The binder covers a mixed surface on a nucleotidyltransferase domain-containing protein from a Leptospiraceae bacterium: acidic strand residues, a hydrophobic helical patch, and a helical stretch bearing both carboxylates and aromatic rings. It is a 117-residue nanobody, numbered sequentially rather than by an antibody scheme. All structures and binding effects here are computed, and none is measured in a laboratory.

Target: MIIQEIQNIIYKKQDEIQILCQKYHIESLRIFGSAIRKDFTMNSDIDLLVEFKKEKIPGFIGFIKIQNEISKIFERHVDLNTPEDLHDFFKEKVNKEAERIYVAA

Starting design: DVQLVESGGGVVQPGGSLRLSCVASGYTIRFFSHGWYRQAPGKEREKVAHIKVTGRTRYADSAKGRFTISRDESKNTVYLQMNSLRPEDTAAYYCRAWELSTEKAYWGQGTLVTVSS

A model of the two together, with the target as the first chain:
């Protein structure tokens, strides 16, 4: 369950999140990590798992731009991850705990 | 033509240190993410650490505080510094590279690490 501070930001910024996800062809955006667990602190990053629409995956520069824009929305650093970034390490744990904050229609 | 060649493994006493190297060819490491994995006999392969294309690092709980992943773009090399080694760190260690947009992952052949008295 998303901690209240972060849940409030998601509610407040719903439209900005939707516009950004549509702009960058994002299929789904999920939150996981410390924002779901009780160990979230003022210095914690927000961990997001992004899945892009097929054949719309950005290059390196585009990915950094998206991460920076999302970080501005959340008013703190966002660590943006792809499914391949989570290979073997977090895959099962993240799949169990991650909560959806955006999905394309 | 992507190749990853690990080196730096060997036999070391408990409490010792080793530095593993993963020399990459056929691509520039700046634009890829990299990870170190290990597999002990009879066990499933596990990720030990990674450094994402963004520079963000993460570690398995078993490695935190003892291992450090890094990269040197001038040598096109990814490192794993392993300190305070324990017998349970005994395994074959593999370097893996992946890029943002592909299901393609590249693996090295591995380097053996044995921690024993």
């Amino acid at each position: 369950m998303i901690i209240q501070e972060i849940q409030n930001i998601i509610y407040k910024k719903q439209d900005e999140i939707q516009i950004l996800c549509q702009k960058y062809h994002i299929e789904s955006l999920r939150i996981f990590g410390s924002a779901i667990r009780k160990d979230f602190t003022m210095n914690s990053d927000i961990d997001l798992l992004v899945e892009f629409k097929k054949e719309k995956i950005p290059g390196f520069i585009g990915f950094i731009k998206i991460q920076n824009e999302i970080s501005k929305i959340f008013e703190r650093h966002v660590d943006l991850n792809t499914p391949e970034d989570l290979h073997d390490f977090f895959k099962e744990k993240v799949n169990k705990e991650a909560e959806r904050i955006y999905v394309a229609a | 033509d992507v190749q990853l060649v690990e080196s730096g493994g060997g036999v070391v006493q408990p409490g010792g240190s080793l530095r593993l190297s993963c020399v990459a060819s056929g691509y520039t490491i700046r634009f890829f993410s990299h990870g170190w994995y290990r597999q002990a006999p009879g066990k499933e392969r596990e990720k030990v650490a990674h450094i994402k294309v963004t520079g963000r690092t993460r570690y398995a709980d078993s490695a935190k505080g003892r291992f450090t992943i890094s990269r040197d773009e001038s040598k096109n090399t990814v490192y794993l510094q392993m300190n305070s080694l324990r017998p349970e760190d005994t395994a074959a260690y593999y370097c893996r590279a992946w890029e943002l947009s592909t299901e393609k992952a590249y693996w090295g052949q591995g380097t053996l690490v044995t921690v024993s008295s």

Swaps always refer to the nanobody, and the starting sequence is the initial working design.

The first candidate combines K52→R and R58→E in CDR2 with S101→N in CDR3. K52 pairs with target D79, hydrogen-bonds to N81 and the L80 backbone, and rests on D85. R58 pairs with target D47 and D79 and touches F90, while S101 grazes I57. The predicted affinity trails that of the working design by a wide margin. No reliable pose emerges. Arginine may fit the lysine's site poorly, although the swaps cannot be separated.

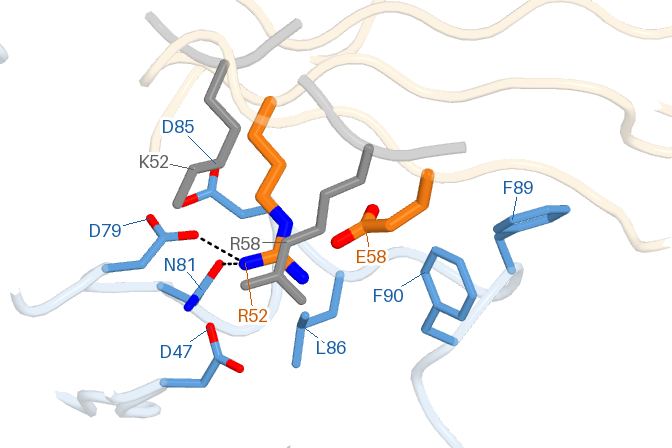
K52→R and R58→E near target D47, D79, N81 and D85, with old side chains gray, new ones orange and target residues blue. The close-ups each come from a single predicted structure, whose polar contacts are dashed; the text follows the consensus of the predictions, so the two can differ.

The next candidate carries K52→H, T54→D and R56→Y, all in CDR2. Beside K52, T54 contacts target I64, and R56 forms salt bridges with D45 and D79. Computed for this set: much weaker binding. The complex is too uncertain to assign contacts, but removing positive charge and adding a carboxylate plausibly suits these aspartates badly.

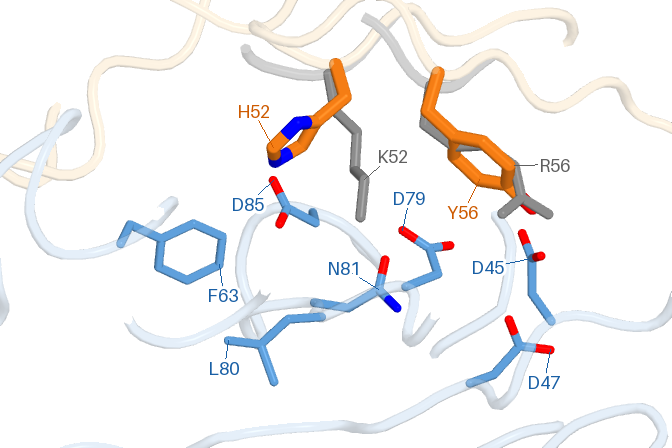
K52→H and R56→Y, laid onto the earlier design's pose, near target D45, D47, D79 and N81.

R56→L and R58→K replace the arginines that face target D45, D47 and D79. Following these swaps, the nanobody is expected to bind far less tightly. L56 touches D79 but cannot pair with it. K58 keeps its salt bridges but leaves F90, and the nanobody's framework residues K47 and A60 lose target F89. Lost charge at 56 and lost aromatic packing may both contribute.

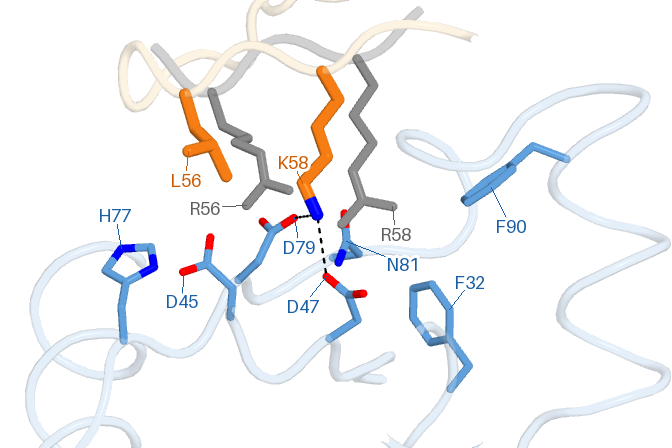
R56→L and R58→K with target D45, D47, D79 and F90.

Another candidate joins K52→R and R58→G, at the target's acidic strands, to R96→I in CDR3, where arginine pairs with target E84 and lies against H87. Its predicted affinity falls far below that of the working design, and no dependable pose is found. The set removes charges that complement the target and again disturbs K52, so several causes are possible.

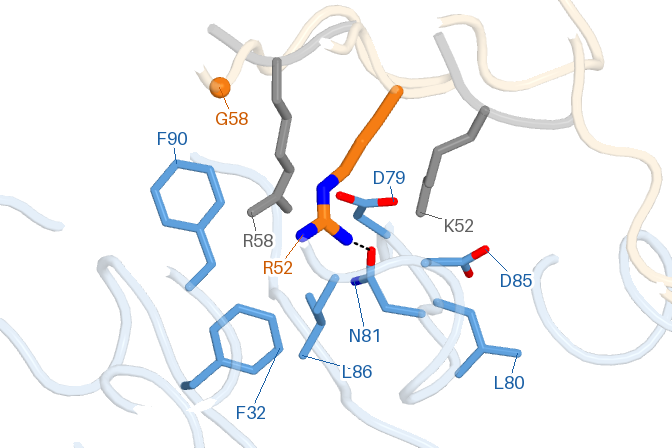
K52→R and R58→G near target D79, N81, D85 and F90.

R30→K and S33→P in CDR1 accompany V53→L in CDR2. R30 and V53 lie against target F60, and S33 only brushes D85. Computed for these swaps: essentially unaltered binding. K30 keeps F60, P33 stays marginal, and L53 also reaches F63, while nanobody T54 loses target I64. The hydrophobic gain and loss may cancel, and the swaps are not retained.

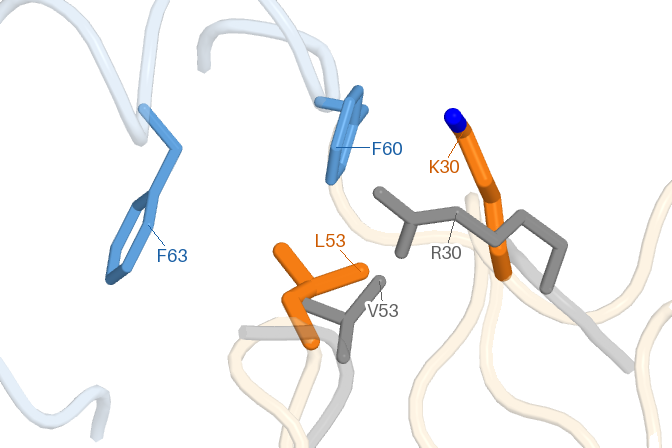
R30→K and V53→L beside target F60 and F63.

A related candidate combines R30→K, S33→T and R58→K, at positions facing target F60, D85 and the D47/D79 pair, respectively. With these swaps, the nanobody is predicted to bind much less tightly, and its placement is unresolved. R30→K was tolerated in the previous set, so suspicion falls on T33 or K58. The earlier K58 variant also fared badly, suggesting that positive charge alone is insufficient there.

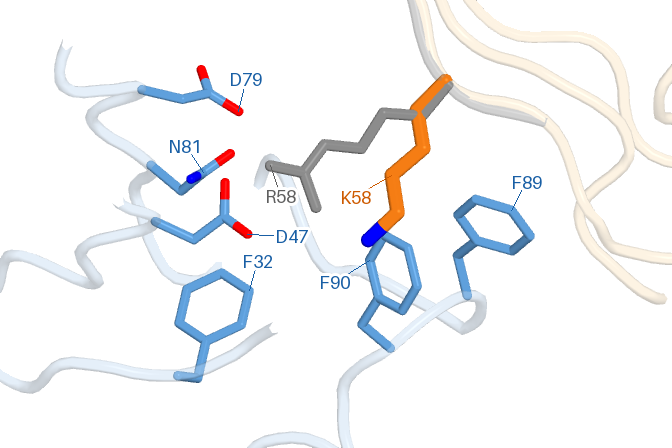
R58→K, laid onto the earlier design's pose, near target D47, D79, F89 and F90.

R58→D and Y59→R alter neighboring CDR2 positions, where R58 pairs with target D47 and D79 and Y59 skims F89. The modelled affinity roughly equals that of the working design, which stays in place. Both new residues merely graze target H87, and nanobody K47 trades F89 packing for a hydrogen bond to the L86 backbone. The salt bridges from 58 thus appear dispensable in this context, though the contacts do not explain why this pair is tolerated.

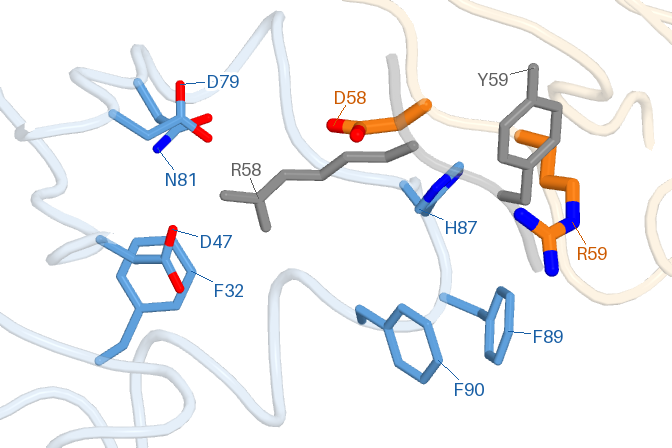
R58→D and Y59→R with target D47, D79, H87 and F89.

The single swap F31→E changes a CDR1 ring that rests on target F60. Computed for F31→E: tighter binding. E31 still touches F60, and nanobody T54 loses target I64, so the local contacts offer no clear explanation. This candidate becomes the working design. In its model, R58 keeps target D79, hydrogen-bonds to N81 and lies against L86, F89 and F90.

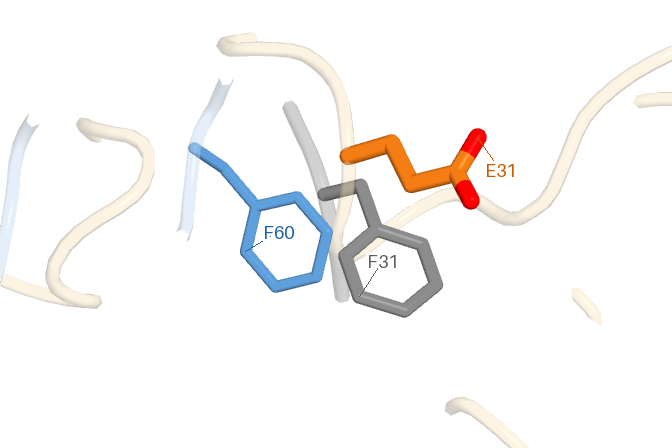
F31→E beside target F60.

R56→K and R58→Y are tested on this background, replacing the arginine that pairs with target D45 and D79 and the one that lies along L86, F89 and F90. After these swaps, the nanobody is expected to bind about as tightly as the working design, and they are set aside. K56 holds D79 but loses D45. Y58 preserves the hydrophobic packing and hydrogen-bonds to D79 and N81, while nanobody K47 and H50 lose target E84. A ring apparently can stand in for arginine at 58.

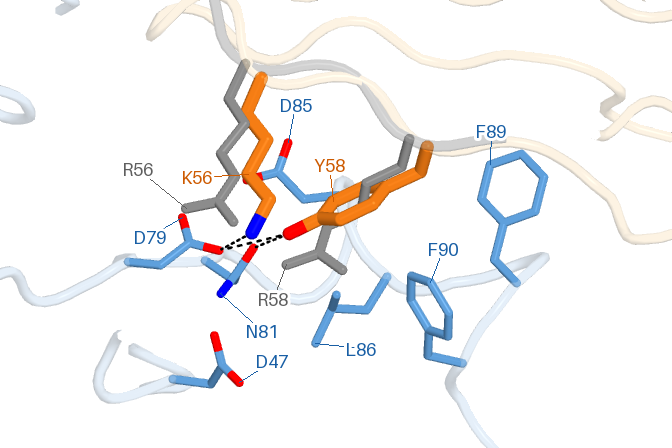
R56→K and R58→Y with target D79, N81, L86, F89 and F90.

The following candidate combines R58→Y with R30→I and W98→F. R30 touches target F60, R58 spans D79 and the F89 patch, and W98 in CDR3 rests on E84. The predicted affinity exceeds that of the working design, and all three swaps are carried forward. I30 and F98 keep their partners, and Y58 binds D79 and N81 while covering L86, F89 and F90. Nanobody K47 and H50 again lose target E84, but K47 gains a salt bridge to D88 and L100 reaches T82. Better matching of nonpolar surfaces may help, although no swap is isolated.

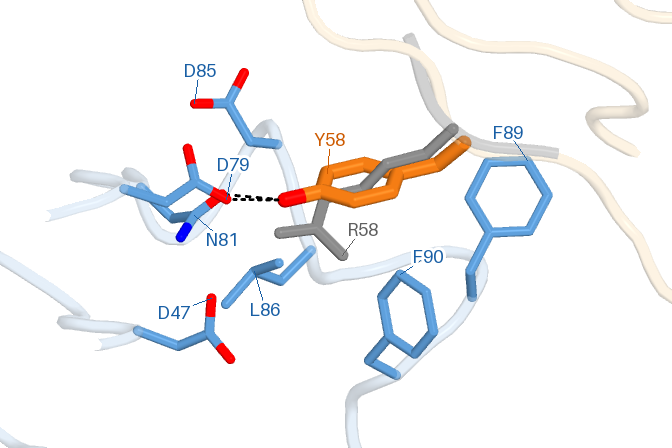
R58→Y with target D79, N81, L86, F89 and F90.

H50→V, Y58→F and F98→D come next. H50 in CDR2 hydrogen-bonds to target D85 and touches F89, Y58 bonds to D79 and N81, and F98 rests on E84. Computed for the combination: far weaker binding. No trustworthy pose results. Valine cannot make the histidine's hydrogen bond, phenylalanine lacks the tyrosine hydroxyl, and D98 would put negative charge beside E84, so the cause is ambiguous.

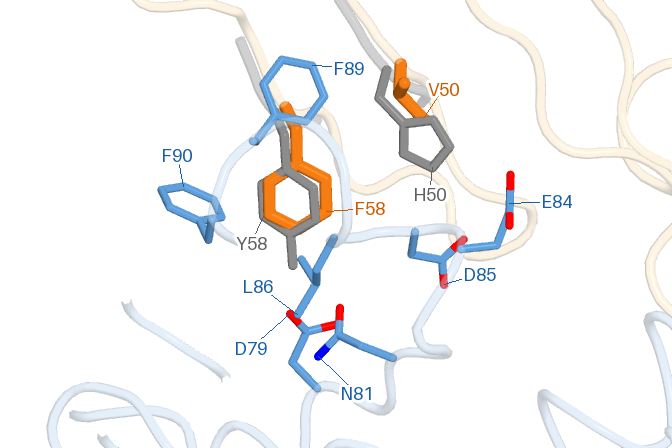
H50→V and Y58→F near target D79, N81, D85 and F89.

E103→H alone changes a CDR3 residue that lies against target I57. Following this swap, the nanobody is predicted to bind less tightly. H103 makes only glancing contact with I57. The glutamate's flexible methylene chain may fit this loop better than a ring does, though its charge could also matter.

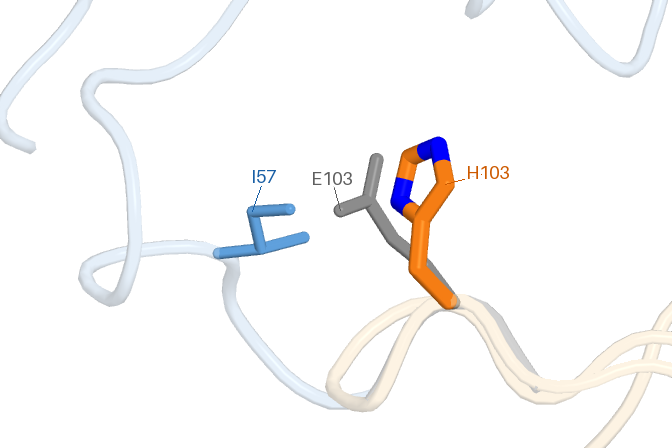
E103→H beside target I57.

Another set comprises I30→R, V53→L and R56→K. In the working design, I30 touches target F60, V53 touches F60 and F63, and R56 pairs with D45, D47 and D79. The computed affinity is about level with that of the working design, which is kept. R30 and L53 retain the same partners, K56 pairs only with D79, and nanobody Y58 loses target L86. Positions 30 and 53 seem permissive, and lysine again appears adequate at 56.

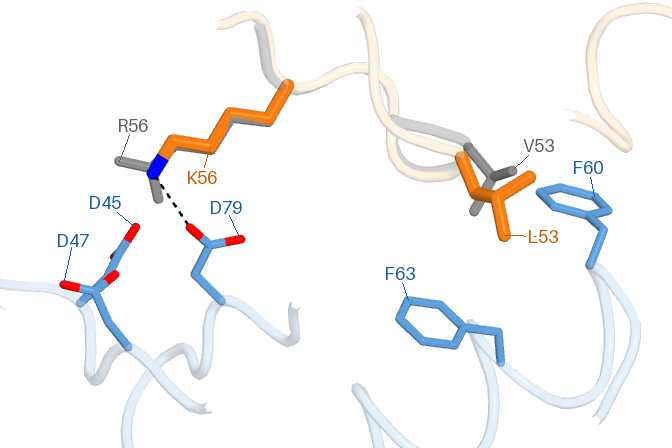
V53→L and R56→K with target D45, D47, F60, F63 and D79.

I29→V and Y58→F pair a CDR1 position that has no persistent target contact with the tyrosine bonded to target D79 and N81. Computed for this pair: tighter binding, making it the working design. V29 stays off the target. F58 gives up the hydrogen bonds and packs against D85, L86, F89 and F90. The ring therefore seems to matter more than the hydroxyl, although V29 may contribute indirectly. The result also points to H50→V or F98→D as the likelier source of the earlier loss.

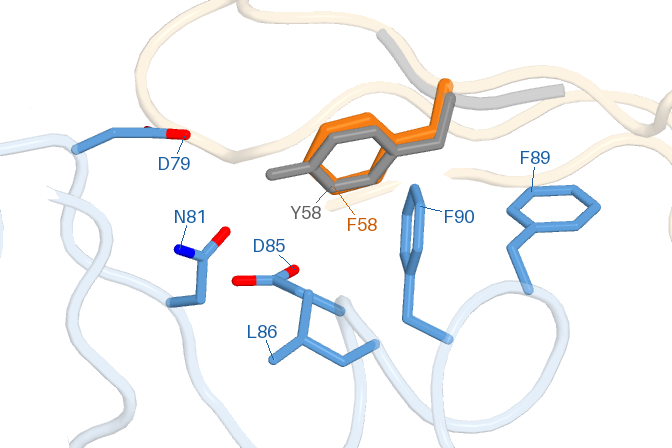
Y58→F with target D79, N81, D85, L86, F89 and F90.

E31→F, F58→R and F98→W restore starting residues at positions touching target F60, the L86/F89/F90 patch and E84, respectively. With these reversions, the nanobody is expected to bind far less tightly. F31 keeps F60, R58 trades its packing for salt bridges to D47 and D79, and W98 adds a hydrogen bond to D85. Among other shifts, nanobody I30 leaves F60, K47 loses its salt bridge to D88, and H50 loses its bond to D85. The regained polar contacts apparently do not make up for these losses.

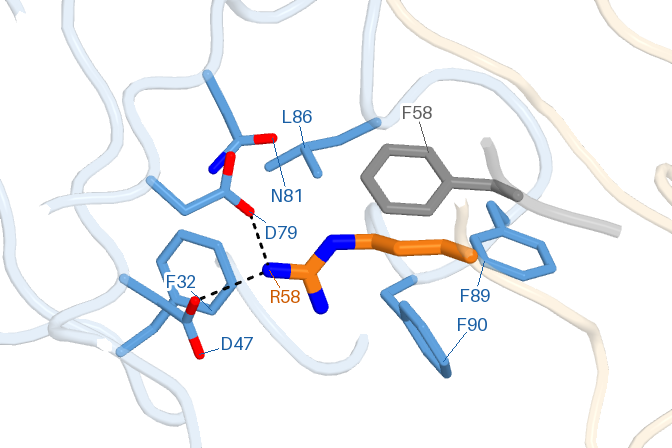
F58→R with target D47, D79, L86, F89 and F90.

S33→G, Y59→I and F98→V replace two residues that just brush target D85 and F89, along with the ring on E84. The predicted affinity trails that of the working design by a large margin. G33 loses contact, I59 remains peripheral, and V98 still touches E84. Nanobody K47 loses its salt bridge to target D88, and L100 shifts from T82 to G59. A smaller residue at 98 or a more flexible backbone at 33 may unsettle the surrounding interface.

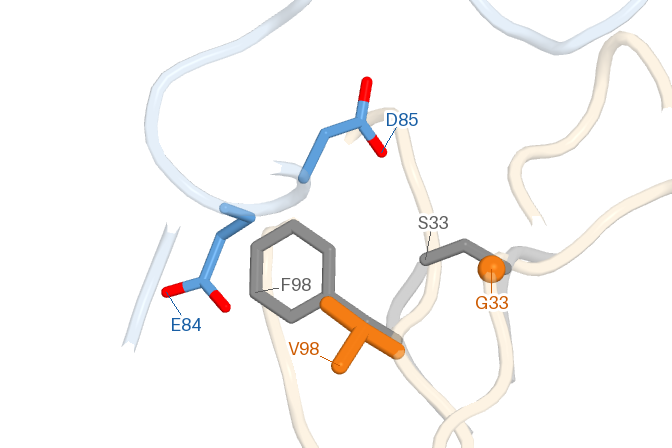
S33→G and F98→V near target E84 and D85.

The best design overall carries I29→V, R30→I, F31→E, R58→F and W98→F. It has a confidently modelled interface and is predicted to bind far more tightly than the start.

Final design: DVQLVESGGGVVQPGGSLRLSCVASGYTVIEFSHGWYRQAPGKEREKVAHIKVTGRTFYADSAKGRFTISRDESKNTVYLQMNSLRPEDTAAYYCRAFELSTEKAYWGQGTLVTVSS

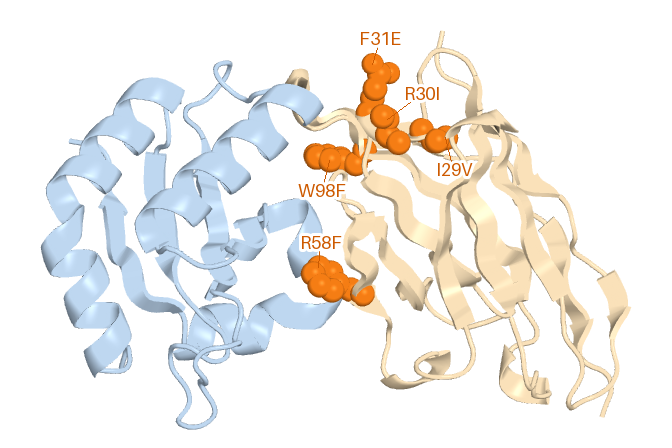
The whole final complex, with the target pale blue, the nanobody pale orange and side chains that differ from the start as orange spheres.

For this target, the predictions favor positive charge toward the acidic residues and an aromatic ring on the neighboring hydrophobic patch. Nanobody K52 and a basic residue at 56 serve the cluster around target D79, while phenylalanine at 58 covers L86, F89 and F90. Along that helical stretch, the best model pairs nanobody R96 and F98 with target E84, H50 with D85, and Y37 and K47 with D88. Nanobody V53 and L100 supply aliphatic contact near target F60 and F63, with some latitude at 30 and 53. Glutamate is preferred to phenylalanine at 31 and to histidine at 103, the only preferences isolated by single swaps.

The predictions disfavor replacing K52, placing an uncharged residue at 56 or lysine at 58, and putting a small or acidic residue at 98. Each of these cautions rests on combined swaps and is correspondingly less certain.